Interviewer: What is the target?

Designer: A TadE-like domain-containing protein from an unclassified Chloroflexota bacterium, possibly just one domain of it.

Interviewer: The target sequence is MVVPFFLLLLYGIVEFGRYVYTVQVLNNAAREGARYAIVHGAESGTSSGPMPGGTEISDDPTGENVKDAVRKYAVGVLNPIIFPAQTCPSSPANPCWVTSNQRGDTVTVVAQTTFTLLLPLPVPAITVEGSSTLVVNH

The starting design, a 71-residue minibinder, is MKKKTRKLVVKTAKKLIKYLKLLKKALKKLEDDDDDDDRVKPAKKLQKADKKLKAEIKKALKAVIKEEEED

Predicted complex (target, then binder):
Amino acid sequence: MVVPFFLLLLYGIVEFGRYVYTVQVLNNAAREGARYAIVHGAESGTSSGPMPGGTEISDDPTGENVKDAVRKYAVGVLNPIIFPAQTCPSSPANPCWVTSNQRGDTVTVVAQTTFTLLLPLPVPAITVEGSSTLVVNH
Amino acid sequence: MKKKTRKLVVKTAKKLIKYLKLLKKALKKLEDDDDDDDRVKPAKKLQKADKKLKAEIKKALKAVIKEEEED
């Protein structure tokens, strides 16, 4: 029974737990961003995303308020949140509205972060991703 | 293993276990949709604990490596 082996095993469990937390917090944060987006559609008073028809511009056409909601809930991670561009019907975007922010249309939020170990071991950094797709309600 | 190094390793193991309890609490709070402030508090405790834990693990690992080099 070797004390250093037990310490390494326990450390490994801690790092696995940190990985699981990072995945779950990103998925949760992406969902909260999508929840923000679905109540800030074209019929809301504080619209985010592309308006239907293309002539009216929302208060937040690129969804920066959606990203802020994601960052608010993505706490407890070491590295910054990244919003990779998604393939959308009109152009790469994140958040991605399939057509517009009109009620009944879908929005997808994707958030990433780099997961790094507590110890500076020579292992590759891992990109962790969370995502959520919801239907605009307002 | 020297008694001093063994005590340091045991201390670090106890802190790792305490950190796992914080992780469990933080994971449980993520499942609670009604509680915005209660999600943030455990996550901030994890952030603070990460720095302390890193320092403790480095110290314990350094001591273990030093003993192996002397053998």
């Amino acid at each position: 029974m070797v004390v250093p082996f037990f310490l390494l095993l326990l450390y490994g469990i801690v790092e696995f737990g940190r990985y699981v937390y990072t995945v779950q917090v990103l998925n949760n944060a992406a969902r909260e961003g999508a929840r923000y987006a679905i109540v800030h559609g074209a019929e809301s008073g504080t619209s985010s995303g592309p308006m239907p028809g293309g002539t009216e511009i929302s208060d937040d056409p690129t969804g920066e308020n959606v990203k802020d909601a994601v960052r608010k809930y993505a706490v407890g991670v070491l590295n910054p949140i990244i919003f990779p561009a998604q393939t959308c019907p009109s152009s790469p975007a994140n958040p991605c509205w399939v057509t517009s922010n009109q009620r009944g249309d879908t929005v997808t939020v994707v958030a990433q972060t780099t997961f790094t170990l507590l110890l500076p071991l020579p292992v590759p950094a891992i990109t962790v991703e969370g995502s959520s797709t919801l239907v605009v309600n307002h | 293993m020297k008694k001093k190094t063994r005590k340091l390793v045991v201390k670090t193991a106890k802190k790792l276990i305490k950190y796992l309890k914080l992780l469990k609490k933080a994971l449980k709070k993520l499942e609670d949709d009604d509680d915005d402030d209660d999600r943030v508090k455990p996550a901030k405790k994890l952030q603070k604990a990460d720095k302390k834990l890193k320092a403790e693990i480095k110290k314990a690992l350094k001591a273990v490596i030093k003993e192996e080099e002397e053998d």

Where is the site?

Designer: The binder's two helices lie along a helical stretch of the target that is greasy around Leu7, Tyr11 and Val14 and more polar toward Asn28 and Glu32. Target loops around Gly76 and Leu118 flank it. All structures and outcomes here come from prediction, not from laboratory measurement. Each step is compared with the template, the best design so far, and only improvements are carried forward.

Interviewer: Is the I17M/L27N/A60M variant predicted to bind worse?

Designer: No, about equally. In the binder's first helix, Met17 keeps isoleucine's contact with target Leu10, while the polar Asn27 largely lets go of target Tyr21 and Gln24. In the second helix, Met60 reaches target Leu7, which alanine only grazed. Gains and losses may cancel.

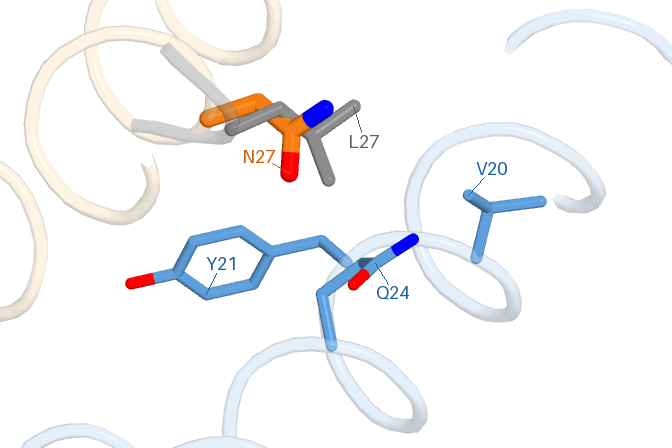
L27N near target Val20, Tyr21 and Gln24, with the old side chain gray, the new one orange and target residues blue. Only one of the repeated predictions is pictured each time, with dashes for its possible hydrogen bonds; the discussion ignores those that don't recur across predictions.

Interviewer: Should Y19N/D33R/R39K go into affinity maturation?

Designer: It's optional; predicted binding seems unaffected. Asn19 gives up most of tyrosine's packing on target Val14 and Arg18. Reversing the charge at loop position 33 removes salt bridges to target Arg31 and Arg35, while Lys39 preserves arginine's bonds to target Asn28 and Glu32. The lost contacts appear dispensable in this combination.

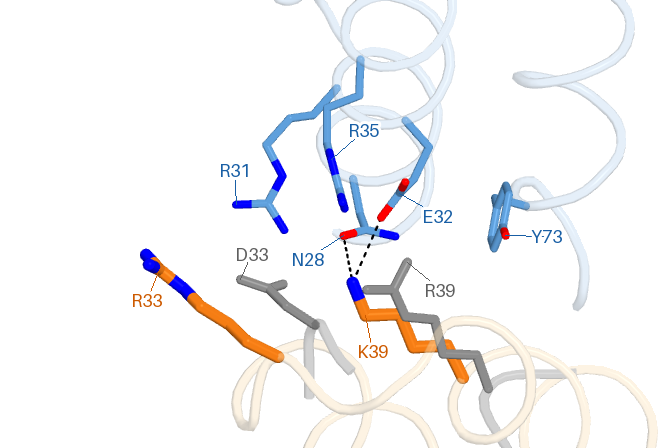
R39K and D33R near target Asn28, Arg31, Glu32, Arg35 and Tyr73.

Interviewer: Does L30F/L46I show enhanced predicted affinity?

Designer: No, comparable. Phe30 covers the same target patch as leucine, Tyr21, Gln24, Val25 and Asn28, and Ile46 still rests on target Tyr21. Both substitutions stay hydrophobic and find no new partners.

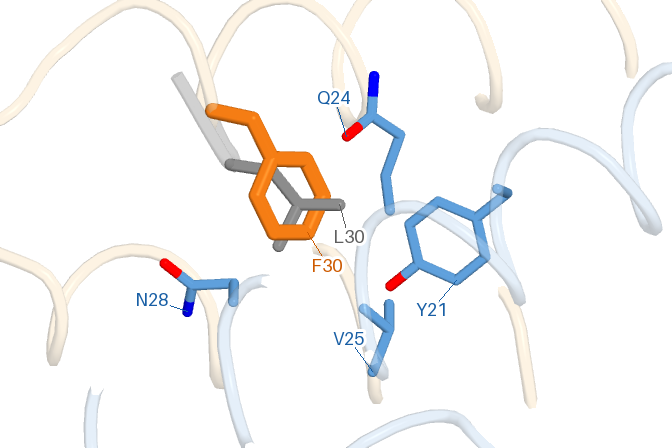
L30F beside target Tyr21, Gln24, Val25 and Asn28.

Interviewer: Any predicted binding penalty from R6S/L23F/D50Y?

Designer: Yes, a large one. The model cannot place this binder with confidence, so there are no new contacts to read. In the template, Arg6 has no steady partner, Leu23 sits against target Gly17 and Tyr21, and Asp50 touches target Leu118. Aromatic rings might crowd the interface, but no single substitution can be blamed.

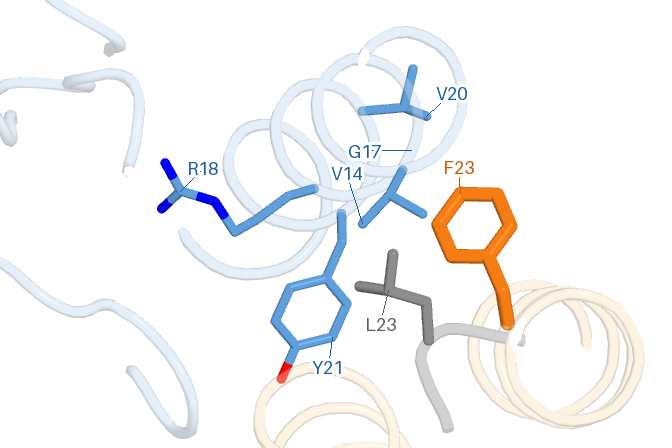
L23F with target Val14, Gly17, Arg18, Val20 and Tyr21.

Interviewer: Does Q47E/L61F weaken or strengthen the modelled association?

Designer: It strengthens it, and this becomes the template. In the second helix, Leu61 only brushed target Leu119, whereas Phe61 nestles among target Leu7, Leu8, Tyr11 and Leu119. The broad ring plausibly fills a hydrophobic space that leucine left open. Glu47 keeps glutamine's contact with target Gly76 and adds a hydrogen bond to its backbone. This step alone can't divide the credit.

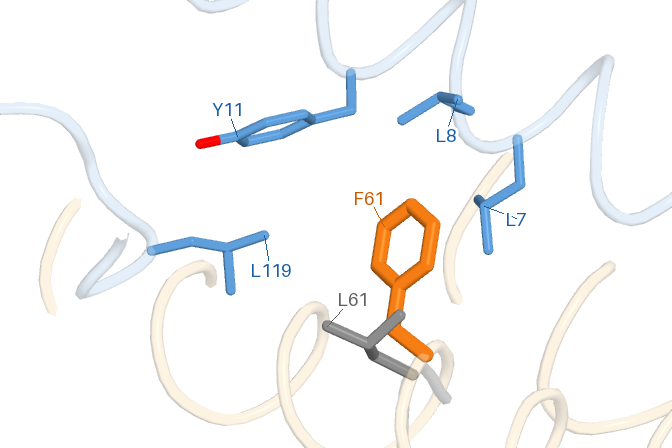
L61F among target Leu7, Leu8, Tyr11 and Leu119.

Interviewer: Could A13L/I57V give the binder a tighter hold?

Designer: No, the predicted hold stays similar. Leu13 settles onto target Leu7 and Leu10, which alanine hardly reached. The smaller Val57 keeps target Tyr11 and Leu119 but loses Leu118. Packing added on one helix may offset packing lost on the other.

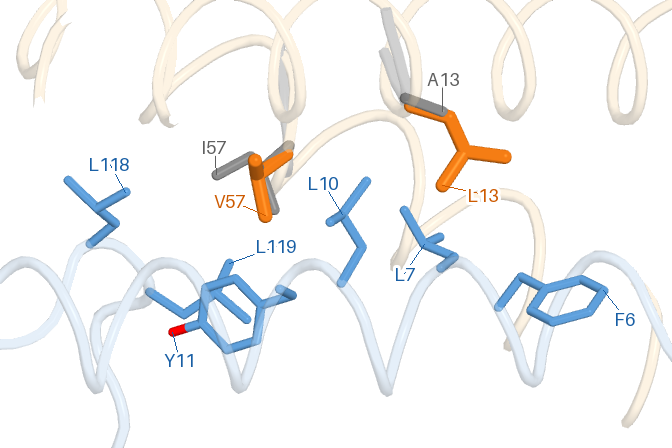
I57V and A13L with target Phe6, Leu7, Leu10, Tyr11, Leu118 and Leu119.

Interviewer: Is L16T/L20H expected to bind worse?

Designer: Yes, worse. These first-helix leucines cover target Leu10, Ile13 and Val14. Thr16 retains only Val14, and His20 has no stable contact. Shorter or more polar side chains probably cover this greasy surface poorly, although the two substitutions aren't separated.

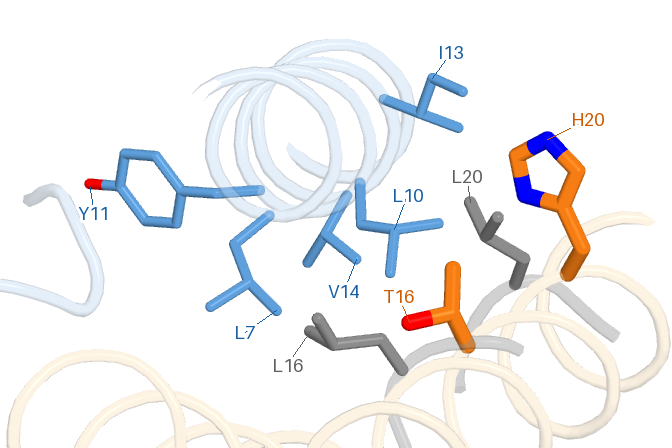
L16T and L20H facing target Leu7, Leu10, Tyr11, Ile13 and Val14.

Interviewer: Does D50Q belong in an affinity-maturation round?

Designer: Yes; it seems to boost predicted binding, and it joins the template. Binder Asp50 formed a salt bridge with target Arg18 and lay against Leu78 and Leu118. Gln50 leaves Leu118 but keeps Leu78, and hydrogen-bonds to both Arg18 and the Gly76 backbone. An amide can donate as well as accept hydrogen bonds, and is easier to bury beside leucines than a charge. That may outweigh the lost salt bridge.

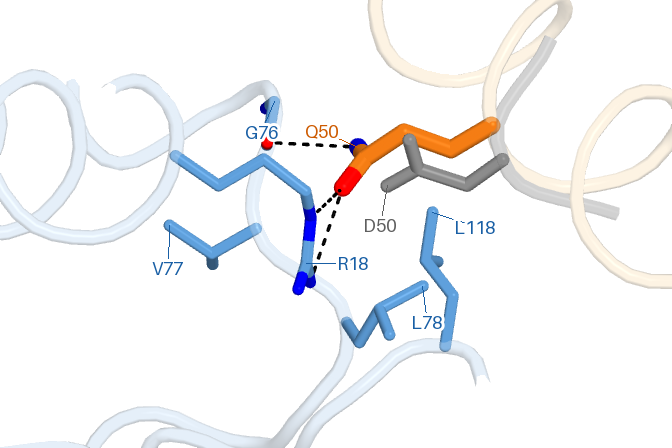
D50Q with target Arg18, Gly76, Val77, Leu78 and Leu118.

Interviewer: Does E47Q enhance the computed affinity?

Designer: No, it's comparable, so Glu47 stays. Glutamine still lies against target Gly76, and the backbone hydrogen bond moves to target Val77. The charge seems unnecessary here, which also hints that Phe61 drove the earlier joint gain.

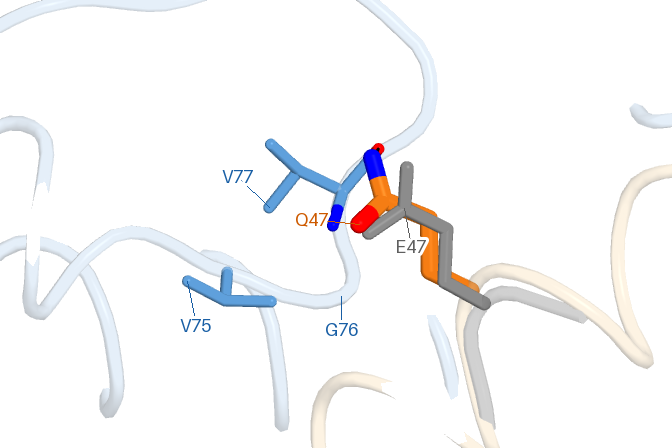
E47Q beside target Val75, Gly76 and Val77.

Interviewer: Is a penalty expected from V40Q/F61V?

Designer: Yes, a heavy one. Val61 loses target Leu7, Leu8 and Tyr11 and scarcely reaches Leu119. Gln40 gains a hydrogen bond to the backbone of target Lys72, which valine only skimmed. Emptying the space the ring filled is the likelier cause, though Gln40 could contribute.

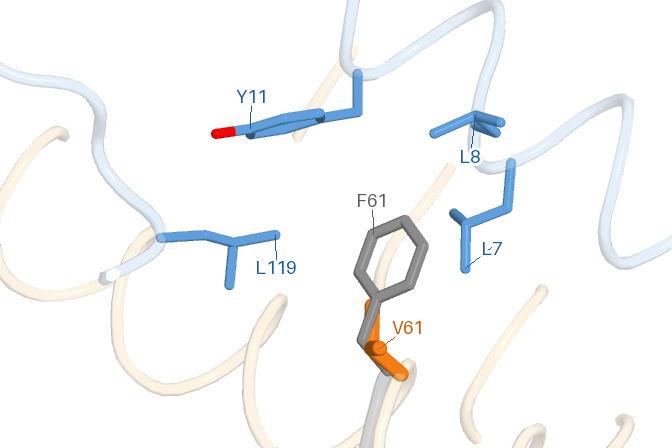
F61V with target Leu7, Leu8, Tyr11 and Leu119.

Interviewer: Is A43G/K54R predicted to weaken or strengthen the association?

Designer: Neither. Gly43 trades alanine's packing on target Val75 for a backbone-to-backbone hydrogen bond with Gly76. Arg54 rests on target Leu118 as lysine did, and also bonds to its backbone. The new bonds may just repay the lost methyl group and glycine's cost to helix stability.

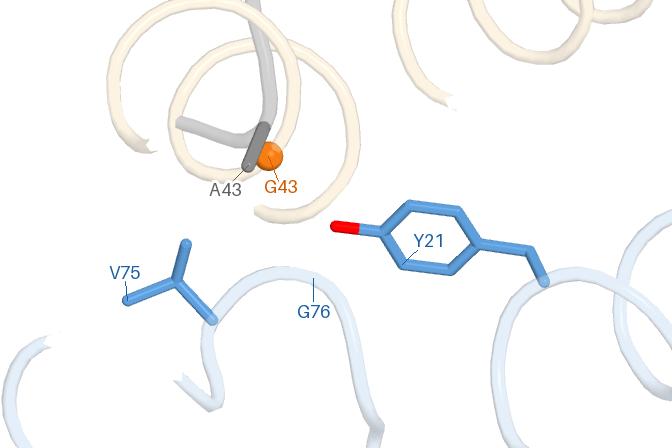
A43G near target Tyr21, Val75 and Gly76.

Interviewer: Could L23R/E47W tighten the hold?

Designer: No, the predicted hold is far looser, and no reliable binding arrangement emerges. Arginine puts a long, charged side chain where leucine met target Gly17 and Tyr21, near the positive Arg18. Tryptophan replaces the glutamate bonded to target Gly76 with a bulky ring. Either could be disruptive.

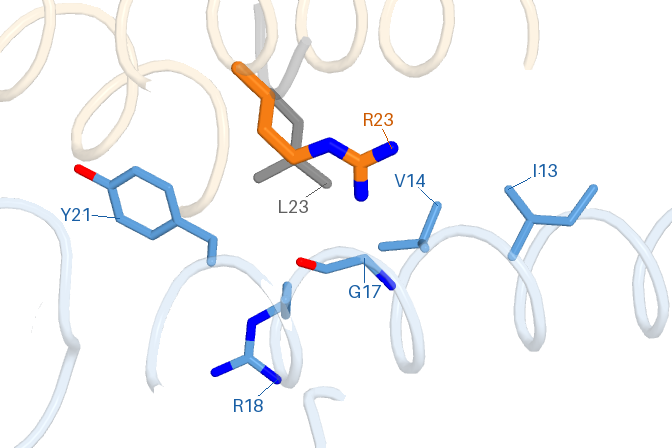
L23R with target Ile13, Val14, Gly17, Arg18 and Tyr21.

Interviewer: Does the model expect L23Q/D36P/K58I to bind worse?

Designer: No, better, and all three enter the template. Gln23 gives up leucine's contact with target Tyr21 but stays against Gly17 and hydrogen-bonds to its backbone, which is accessible because glycine has no side chain. Pro36, at the start of the second helix, packs on target Glu32 and Tyr73, while binder Asp37 takes over Asp36's bonds to target Lys72 and Tyr73. Ile58 meets target Pro120, where lysine only grazed Leu119. Each is plausible, but none is isolated.

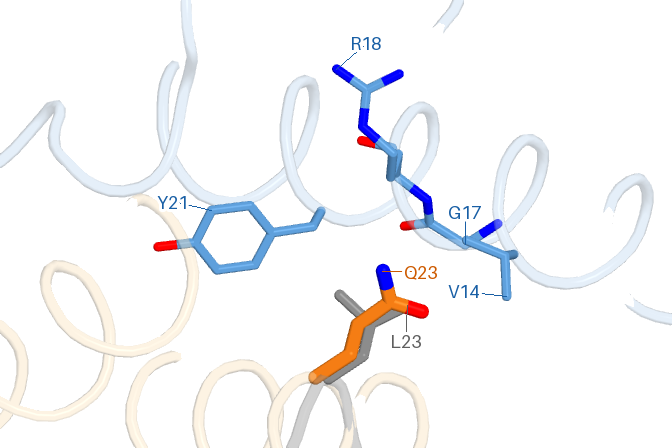
L23Q beside target Val14, Gly17, Arg18 and Tyr21.

Interviewer: Should I57F go forward into affinity maturation?

Designer: No; it seems to undermine predicted binding badly. Binder Ile57 sits between target Tyr11, Leu118 and Leu119. Phe57 leaves those loop leucines and lies on target Leu7, Leu10, Tyr11 and Val14 instead. Meanwhile binder Met1 and Val9 lose their contacts at the near end of the target helix. The ring looks well packed, but it may be pushing the first helix out of position.

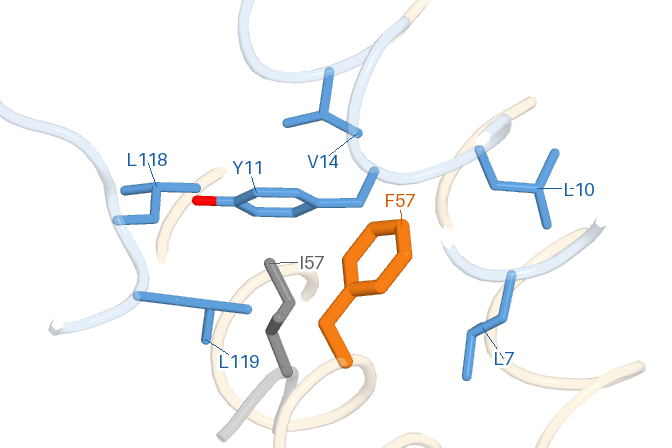
I57F with target Leu7, Leu10, Tyr11, Val14, Leu118 and Leu119.

Interviewer: Does V9A/A43G show enhanced affinity in the predictions?

Designer: No, greatly diminished. Ala9 keeps target Leu7 but loses Val3, and contacts shift along the binder's first helix. Gly43 no longer packs properly on target Val75, and this time forms no backbone bond. Since Gly43 was tolerated alongside Arg54, losing Val9 is a suspect, but glycine may cost more in this setting.

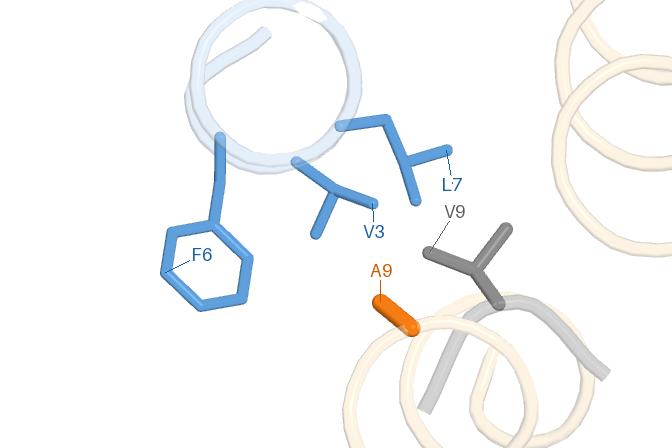
V9A near target Val3, Phe6 and Leu7.

Interviewer: Any computed penalty from E31Q/A43G/I57F?

Designer: Yes, a penalty. Phe57 again turns from the target's loop leucines to its helix, and binder Met1 and Val9 again lose their original partners. Gly43 swaps target Val75 for the Gly76 backbone bond, and Gln31 just brushes target Asn28, where glutamate had no steady partner. The drop is milder than with I57F alone, so these companions may partly compensate.

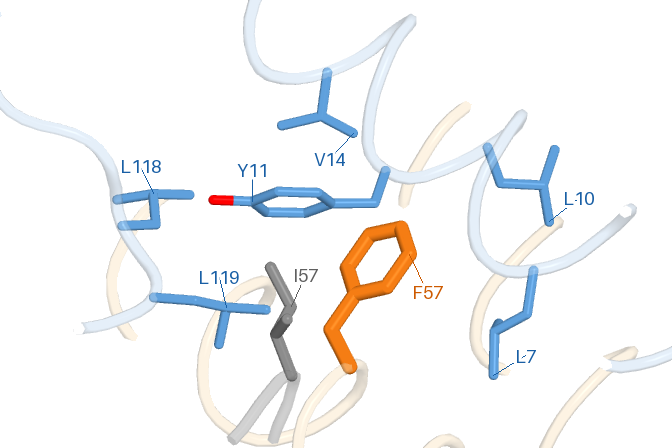
I57F alongside target Leu7, Leu10, Tyr11, Val14, Leu118 and Leu119.

Interviewer: Does E47D weaken or strengthen the predicted association?

Designer: It weakens it. Aspartate has the same charge but is one methylene shorter. It still touches target Gly76 but loses the backbone hydrogen bond, and binder Lys51 comes off target Leu78. Since glutamine served as well as glutamate, reach seems to matter more than charge.

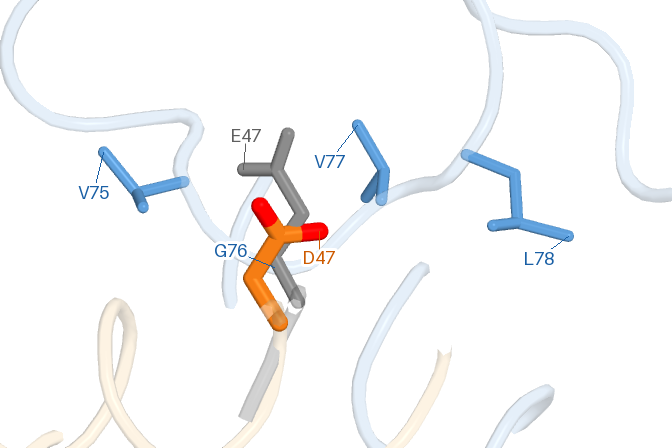
E47D beside target Val75, Gly76, Val77 and Leu78.

Interviewer: Could L30I give a tighter hold?

Designer: No, the modelled hold stays similar. Isoleucine covers target Tyr21, Gln24, Val25 and Asn28 just as leucine does, and as phenylalanine did. This patch seems to accept several hydrophobic shapes.

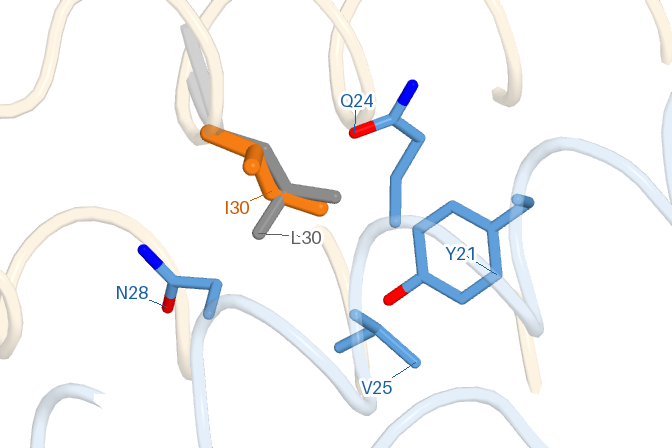
L30I against target Tyr21, Gln24, Val25 and Asn28.

Interviewer: Which design is best overall?

Designer: The one carrying L23Q/D36P/Q47E/D50Q/K58I/L61F. It is predicted to bind far better than the start, with a confidently modelled interface.

Its sequence is MKKKTRKLVVKTAKKLIKYLKLQKKALKKLEDDDDPDDRVKPAKKLEKAQKKLKAEIIKAFKAVIKEEEED

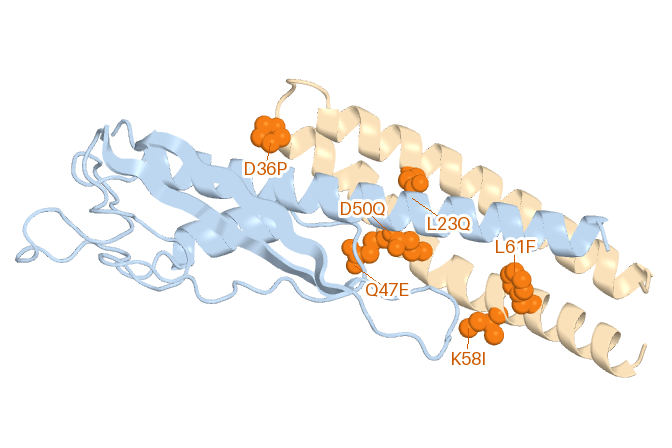
The whole final complex, with the target pale blue, the binder pale orange and side chains that differ from the start as orange spheres.

Interviewer: So what does this target want from a binder?

Designer: The predictions favor hydrophobic side chains of the proper size along the target's greasy helix. That means Val9 by target Val3 and Leu7, leucines at binder positions 16 and 20 over Leu10, Ile13 and Val14, and Phe61 among Leu7, Leu8, Tyr11 and Leu119. Binder position 57 suits a branched aliphatic residue, while position 30 is more permissive.

They also favor polar side chains long enough to reach exposed target backbone: glutamate or glutamine at binder position 47, and glutamine at 50, linking target Arg18 and Gly76. Binder Gln23, Pro36 and Ile58 are favored as a group.

They argue against phenylalanine at binder position 57 and aspartate at 47. On the evidence of combined substitutions, they also discourage shrinking positions 9 or 61, making 16 and 20 polar, and putting arginine or phenylalanine at 23 or large aromatic rings at 47 or 50.